# Changing a minibinder against a DUF1488 family protein

The target is a DUF1488 family protein from the Rhizobium/Agrobacterium group.

Target sequence: MDNIVEIELCEPAPFLFGENGHLGVTDGTSVWIVAVTREAMIATADPPEASLKRLVRYADLYRDMAEAMLTRGEAQDGKIWIFEKDIIARRSPRRSGFDRAEARPRPPVRTSDG

Starting binder sequence: MKKKRRKVRIKLPRIPLFSLFAFISKFVKENPDISKILIEVDQGDYTEYFAVIADEEGYFSIEEVREEEFEALLQ

Nothing here was measured in a lab: structures and binding outcomes alike are computed predictions.

1. The first candidate makes the change I62M in the starting binder, our initial template. Ile62, on strand 4, rests against target Phe15 and Phe17 and forms backbone hydrogen bonds with target Leu16 and Gly18. Once I62M is in the sequence, predicted affinity is much higher, and this becomes the template. Met62 has the same partners, so contacts alone don't explain the gain. Its flexible, unbranched chain may fit the two rings more comfortably.

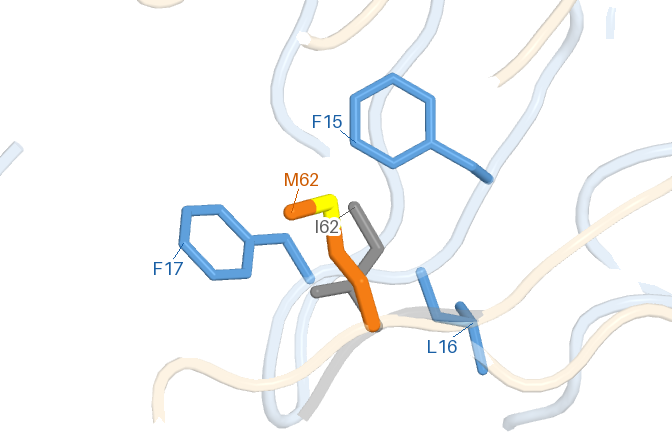
I62M, with the old side chain in gray, the new one in orange, and target Phe15, Leu16 and Phe17 in blue. In every panel, a dashed line is a polar contact in that particular model; the text goes by what most predictions agree on, which may be fewer bonds.

2. E63Y replaces a strand 4 glutamate that only grazes target Phe17 and Gly18. The computed effect on binding is unfavorable. Tyr63 settles against target Gly18, but binder Met62 loses target Phe15, and binder Ser25 loses its hydrogen bond to target Glu11. Accommodating the ring may shift the binder off more useful contacts.

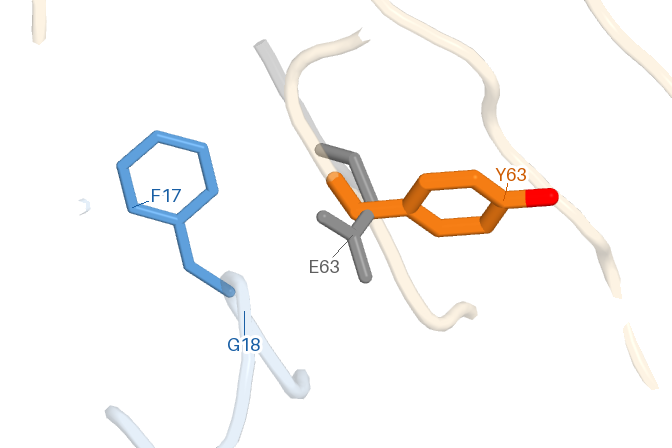
E63Y beside target Phe17 and Gly18.

3. F21V/Y59W alters two aromatic residues. Phe21, on helix 1, contacts target Pro12, Phe15 and Phe17, while Tyr59, on strand 4, meets target Ala13, Pro14, Leu52 and Val56. The pair is predicted to impair binding severely. No reliable bound arrangement emerges. Valine could leave a hollow and tryptophan could crowd its neighbors, but their effects can't be separated.

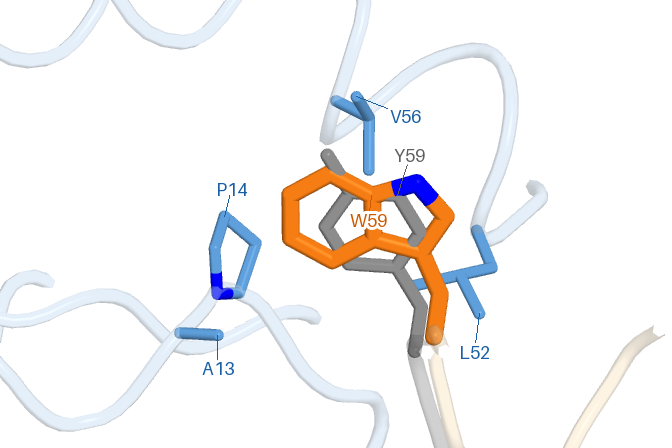
Y59W among target Ala13, Pro14, Leu52 and Val56.

4. F18W enlarges a helix 1 ring that lies against target Pro12, Val31 and Ile33. With tryptophan in place, affinity is expected to be lower. Trp18 keeps only Ile33 of those partners, while binder Phe21 loses target Pro12 and binder Met62 loses target Phe15. The double ring seems too bulky for this hydrophobic patch.

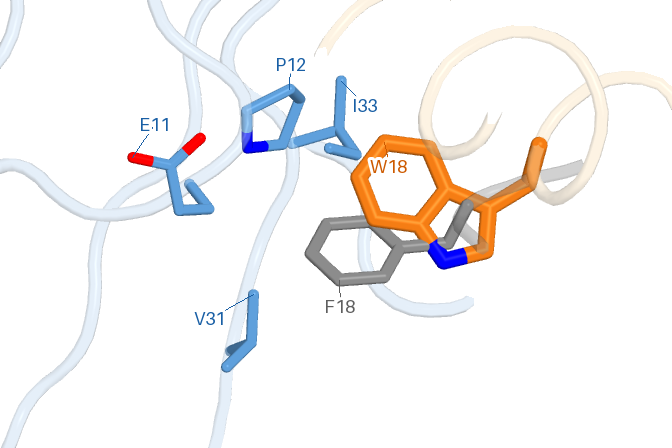
F18W with target Glu11, Pro12, Val31 and Ile33.

5. D55P puts proline into strand 3, where Asp55 just brushes target Leu52. The prediction for binding is strongly unfavorable. The binder can't be placed on the target with any certainty. Proline restricts the backbone and lacks an amide hydrogen, so it may disturb the binder's own fold.

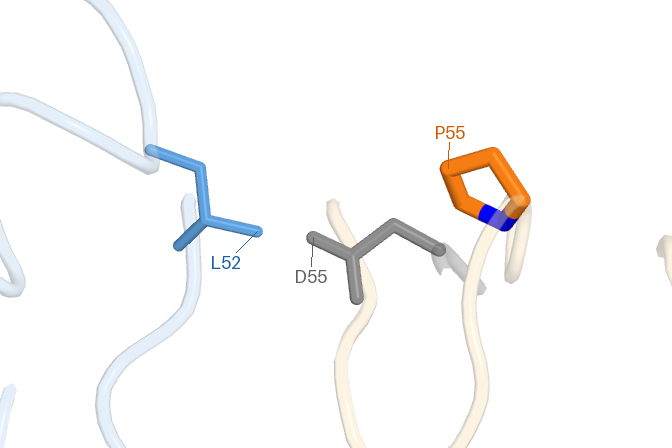
D55P near target Leu52.

6. M62F puts a ring where binder Met62 meets target Phe15 and Phe17 and pairs with the target's backbone. The change is expected to weaken binding greatly. With no dependable complex to inspect, one guess is that rigid phenylalanine can't adapt to the target's rings as methionine does.

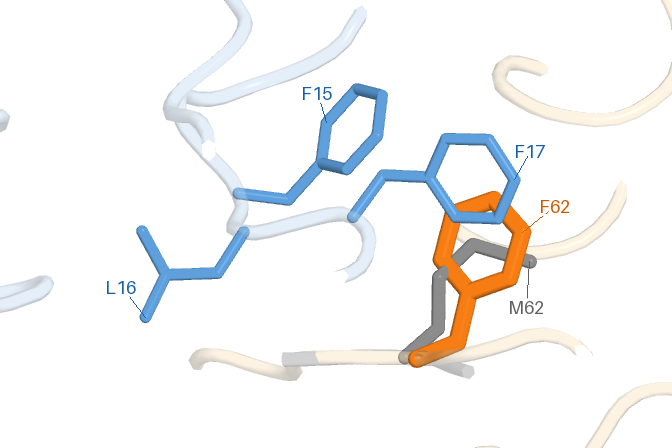
M62F beside target Phe15, Leu16 and Phe17.

7. F60L changes a strand 4 residue that leans on target Phe15 and shares a backbone hydrogen bond with target Leu16. Once leucine is there, modelled affinity is far lower. How this candidate would dock is uncertain. Leucine is still hydrophobic, which suggests that phenylalanine's flat shape or size matters too.

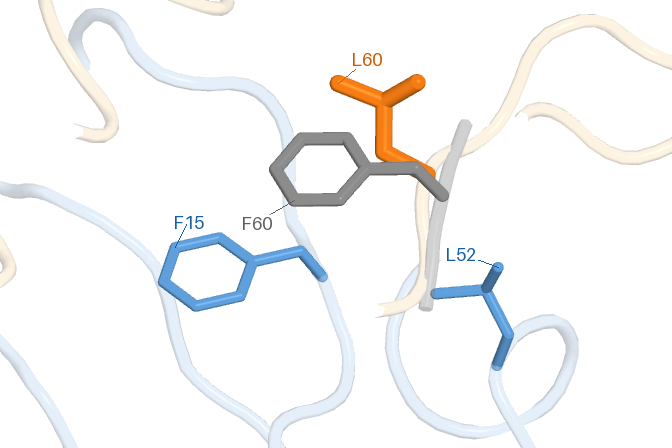
F60L with target Phe15 and Leu52.

8. F21L/F60G removes two binder rings that both touch target Phe15, with Phe21 also reaching target Pro12 and Phe17. The computed verdict on binding is strongly unfavorable. No convincing complex forms. Both changes shed hydrophobic surface, and glycine may also loosen strand 4, though neither can be blamed alone.

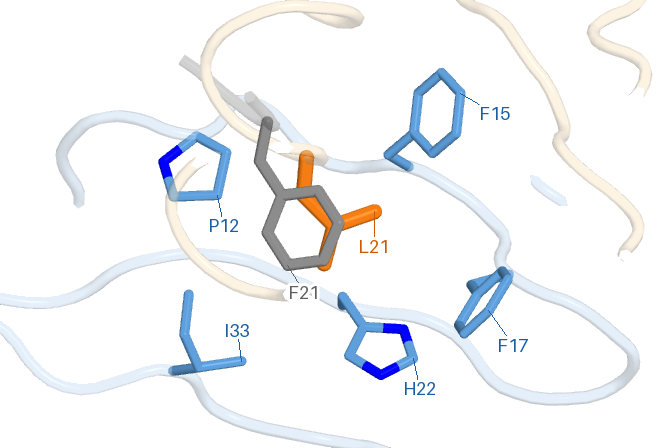
F21L among target Pro12, Phe15, Phe17, His22 and Ile33.

9. A22L lengthens a helix 1 alanine that scarcely reaches target Pro12. It is predicted to improve binding greatly, and it joins Met62 in the template. Leu22 now lies against target Glu11 and Pro12. The larger side chain probably fills spare room beside this loop, covering the proline ring and the glutamate's carbon stem.

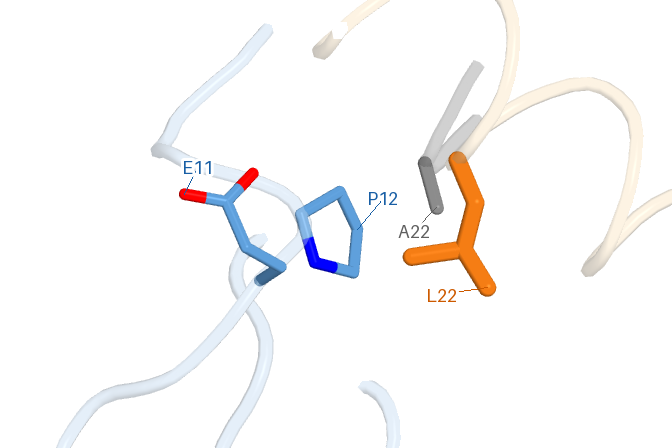
A22L beside target Glu11 and Pro12.

10. S61L/E63I makes strand 4 more hydrophobic. Ser61 sits against target Leu16, and Glu63 skims target Phe17 and Gly18. With both changes present, predicted affinity is much lower. Leu61 keeps serine's partner, Ile63 only grazes target Gly18, and binder Met62 loses target Phe15. The added bulk gains no new partners and may unsettle the strand.

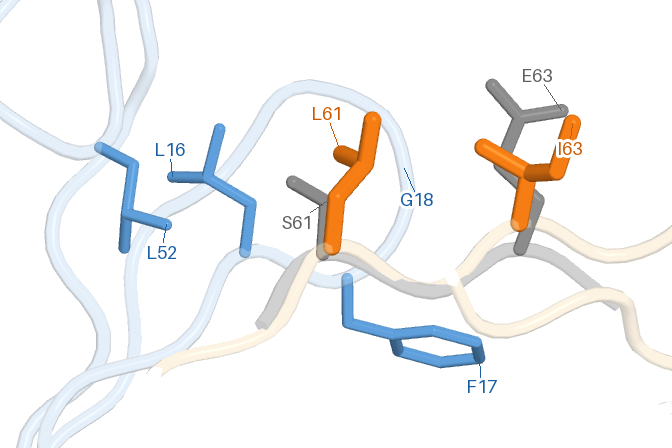
S61L/E63I with target Leu16, Phe17, Gly18 and Leu52.

11. M62R/E64R brings two arginines into strand 4, where Met62 contacts target Phe15 and Phe17 and Glu64 lightly touches the latter. The modelled effect on binding is highly unfavorable. The binder finds no well-defined position. Burying a charge against the target's rings is a plausible cause, although Arg64 may contribute.

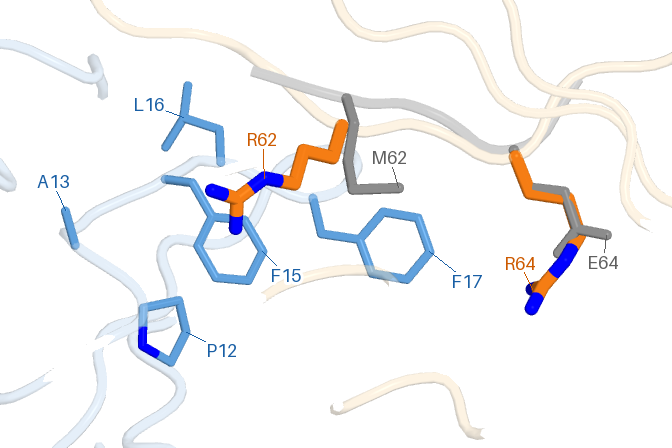
M62R/E64R laid onto the template's pose, near target Pro12, Ala13, Phe15, Leu16 and Phe17.

12. S25D/E63R alters charge at two sites. Ser25, on helix 1, touches target Pro12 and hydrogen-bonds to target Glu11 and the Ala13 backbone, while Glu63 brushes target Phe17 and Gly18. The pair is predicted to improve binding, and both changes enter the template. Asp25 keeps the Pro12 and Ala13 contacts but sits near the like charge of Glu11, which loses its salt bridge to binder Lys29. Arg63 remains at the margin. These contacts don't explain the gain, and neither change can take sole credit.

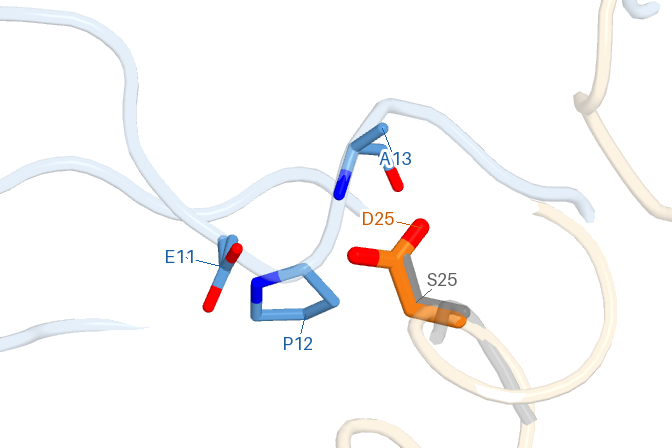
S25D beside target Glu11, Pro12 and Ala13.

13. F21W expands the helix 1 ring that meets target Pro12, Phe15 and Phe17. Once it is in the sequence, computed affinity is far lower. Trp21 gains target His22, Leu23 and Ile33, plus a hydrogen bond to the target's Ala13 backbone, but gives up Phe17. Binder Phe18 also loses target Val31, and binder Leu22 loses target Glu11. The larger ring may win its contacts by displacing its neighbors.

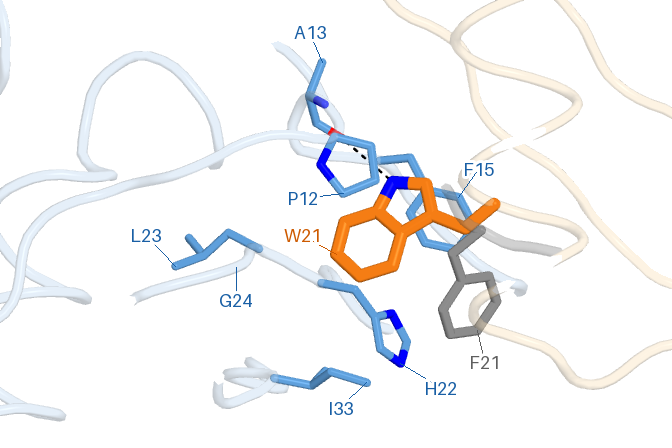
F21W among target Pro12, Ala13, Phe15, His22, Leu23 and Ile33.

14. L17I/M62F changes binder Leu17, a helix 1 residue in faint contact with target Phe17, along with Met62, which lies against target Phe15 and Phe17. The binding prediction is strongly unfavorable. Ile17 makes no lasting contact, Phe62 keeps methionine's partners and backbone bonds, and binder Phe21 gains target His22 and Ile33. Little here explains the drop, but the earlier result for M62F alone points to a poorly fitting ring.

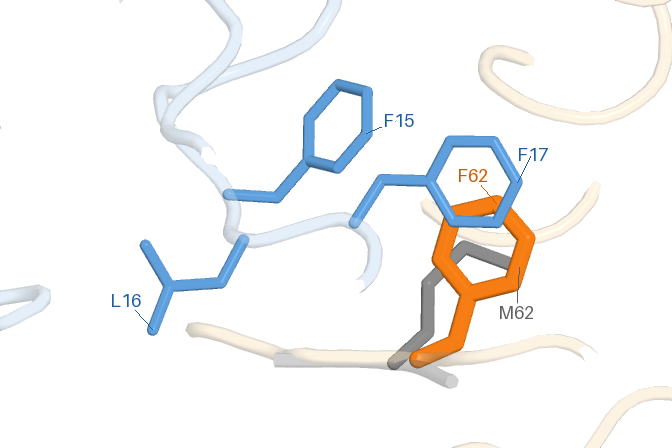
M62F with target Phe15, Leu16 and Phe17.

15. F60Q puts a polar amide in place of the strand 4 ring that rests on target Phe15. It is expected to impair binding badly. No trustworthy bound structure results. As with leucine, losing the aromatic face probably removes support for the neighboring backbone pairing.

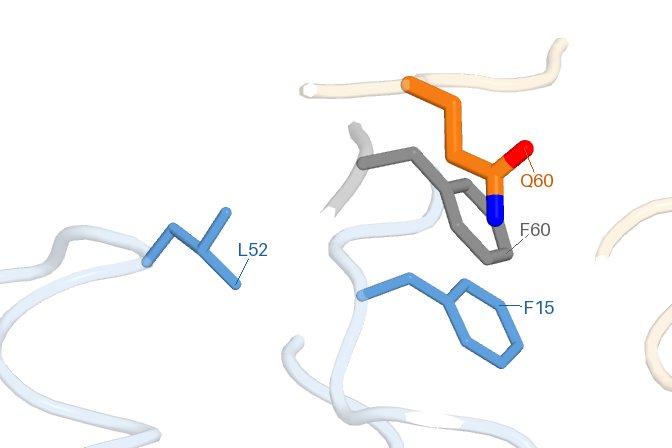
F60Q near target Phe15 and Leu52.

16. F60W swaps that same ring, next to target Phe15, for a larger aromatic. With tryptophan there, affinity is predicted to be much lower. Trp60 retains the Phe15 contact and the backbone bond to target Leu16. Binder Tyr59 loses target Ala13, however, and binder Asp25 is no longer close to target Glu11. This hints at a shifted fit, so size seems to matter alongside aromatic character.

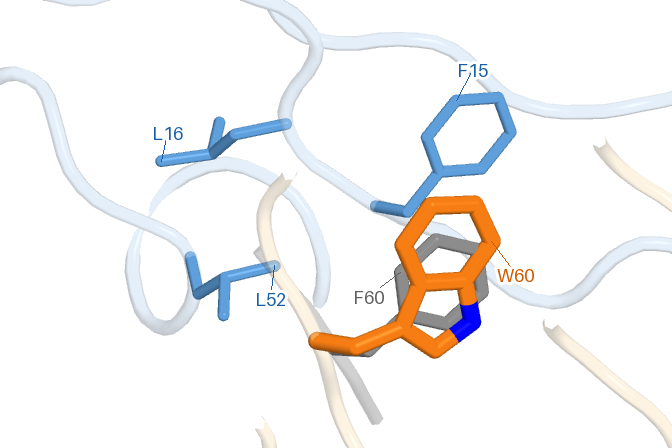
F60W beside target Phe15, Leu16 and Leu52.

17. D25E adds one carbon to the helix 1 aspartate, which touches target Pro12, hydrogen-bonds to the target's Ala13 backbone and lies near target Glu11. The computed effect on binding is strongly unfavorable. Glu25 keeps those interactions and now presses against Glu11, while binder Tyr59 loses target Ala13. The longer reach may force the two negative charges too close together.

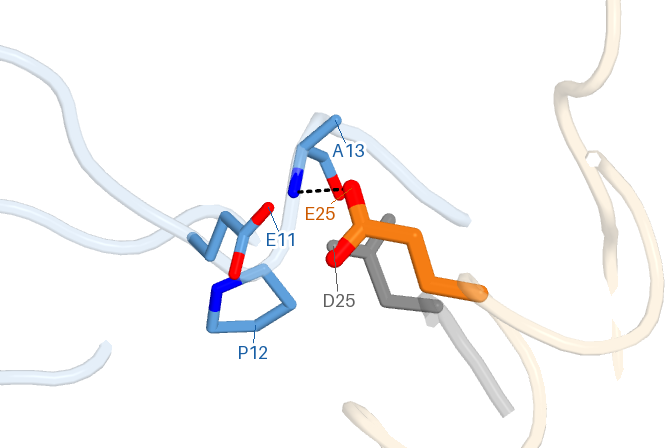
D25E with target Glu11, Pro12 and Ala13.

The best design is candidate 12, carrying A22L/S25D/I62M/E63R. It is predicted to bind far better than the starting binder, with a confidently modelled interface.

Final binder sequence: MKKKRRKVRIKLPRIPLFSLFLFIDKFVKENPDISKILIEVDQGDYTEYFAVIADEEGYFSMREVREEEFEALLQ

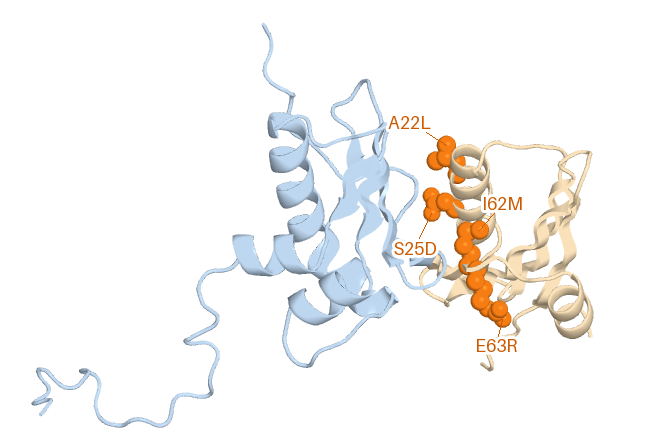
The final complex, with the target in pale blue, the binder in pale orange and the changed side chains as orange spheres.

The predictions favor a binder that pairs strand 4 with the target's backbone at Leu16 and Gly18, using binder positions 60 and 62, and covers the nearby hydrophobic surface with closely fitted side chains. Of the residues tried, phenylalanine does best at binder positions 18, 21 and 60, flexible methionine at 62, and leucine at 22 against the target's Glu11–Pro12 loop. Binder Phe50, Tyr59 and Ser61 complete the interface, although none was changed alone. Binder Asp25 and Arg63 are favored as a pair, with the short acid preferred to glutamate at 25.

The predictions argue against tryptophan at binder positions 18, 21 or 60, against nonaromatic residues at 60, and against phenylalanine at 62 or proline at 55. They also disfavor tyrosine at 63, added hydrophobic bulk at 61 and 63 together, and paired arginines at 62 and 64. Extra size appears to help where there is room to fill, as at 22, and to hurt where it displaces existing contacts.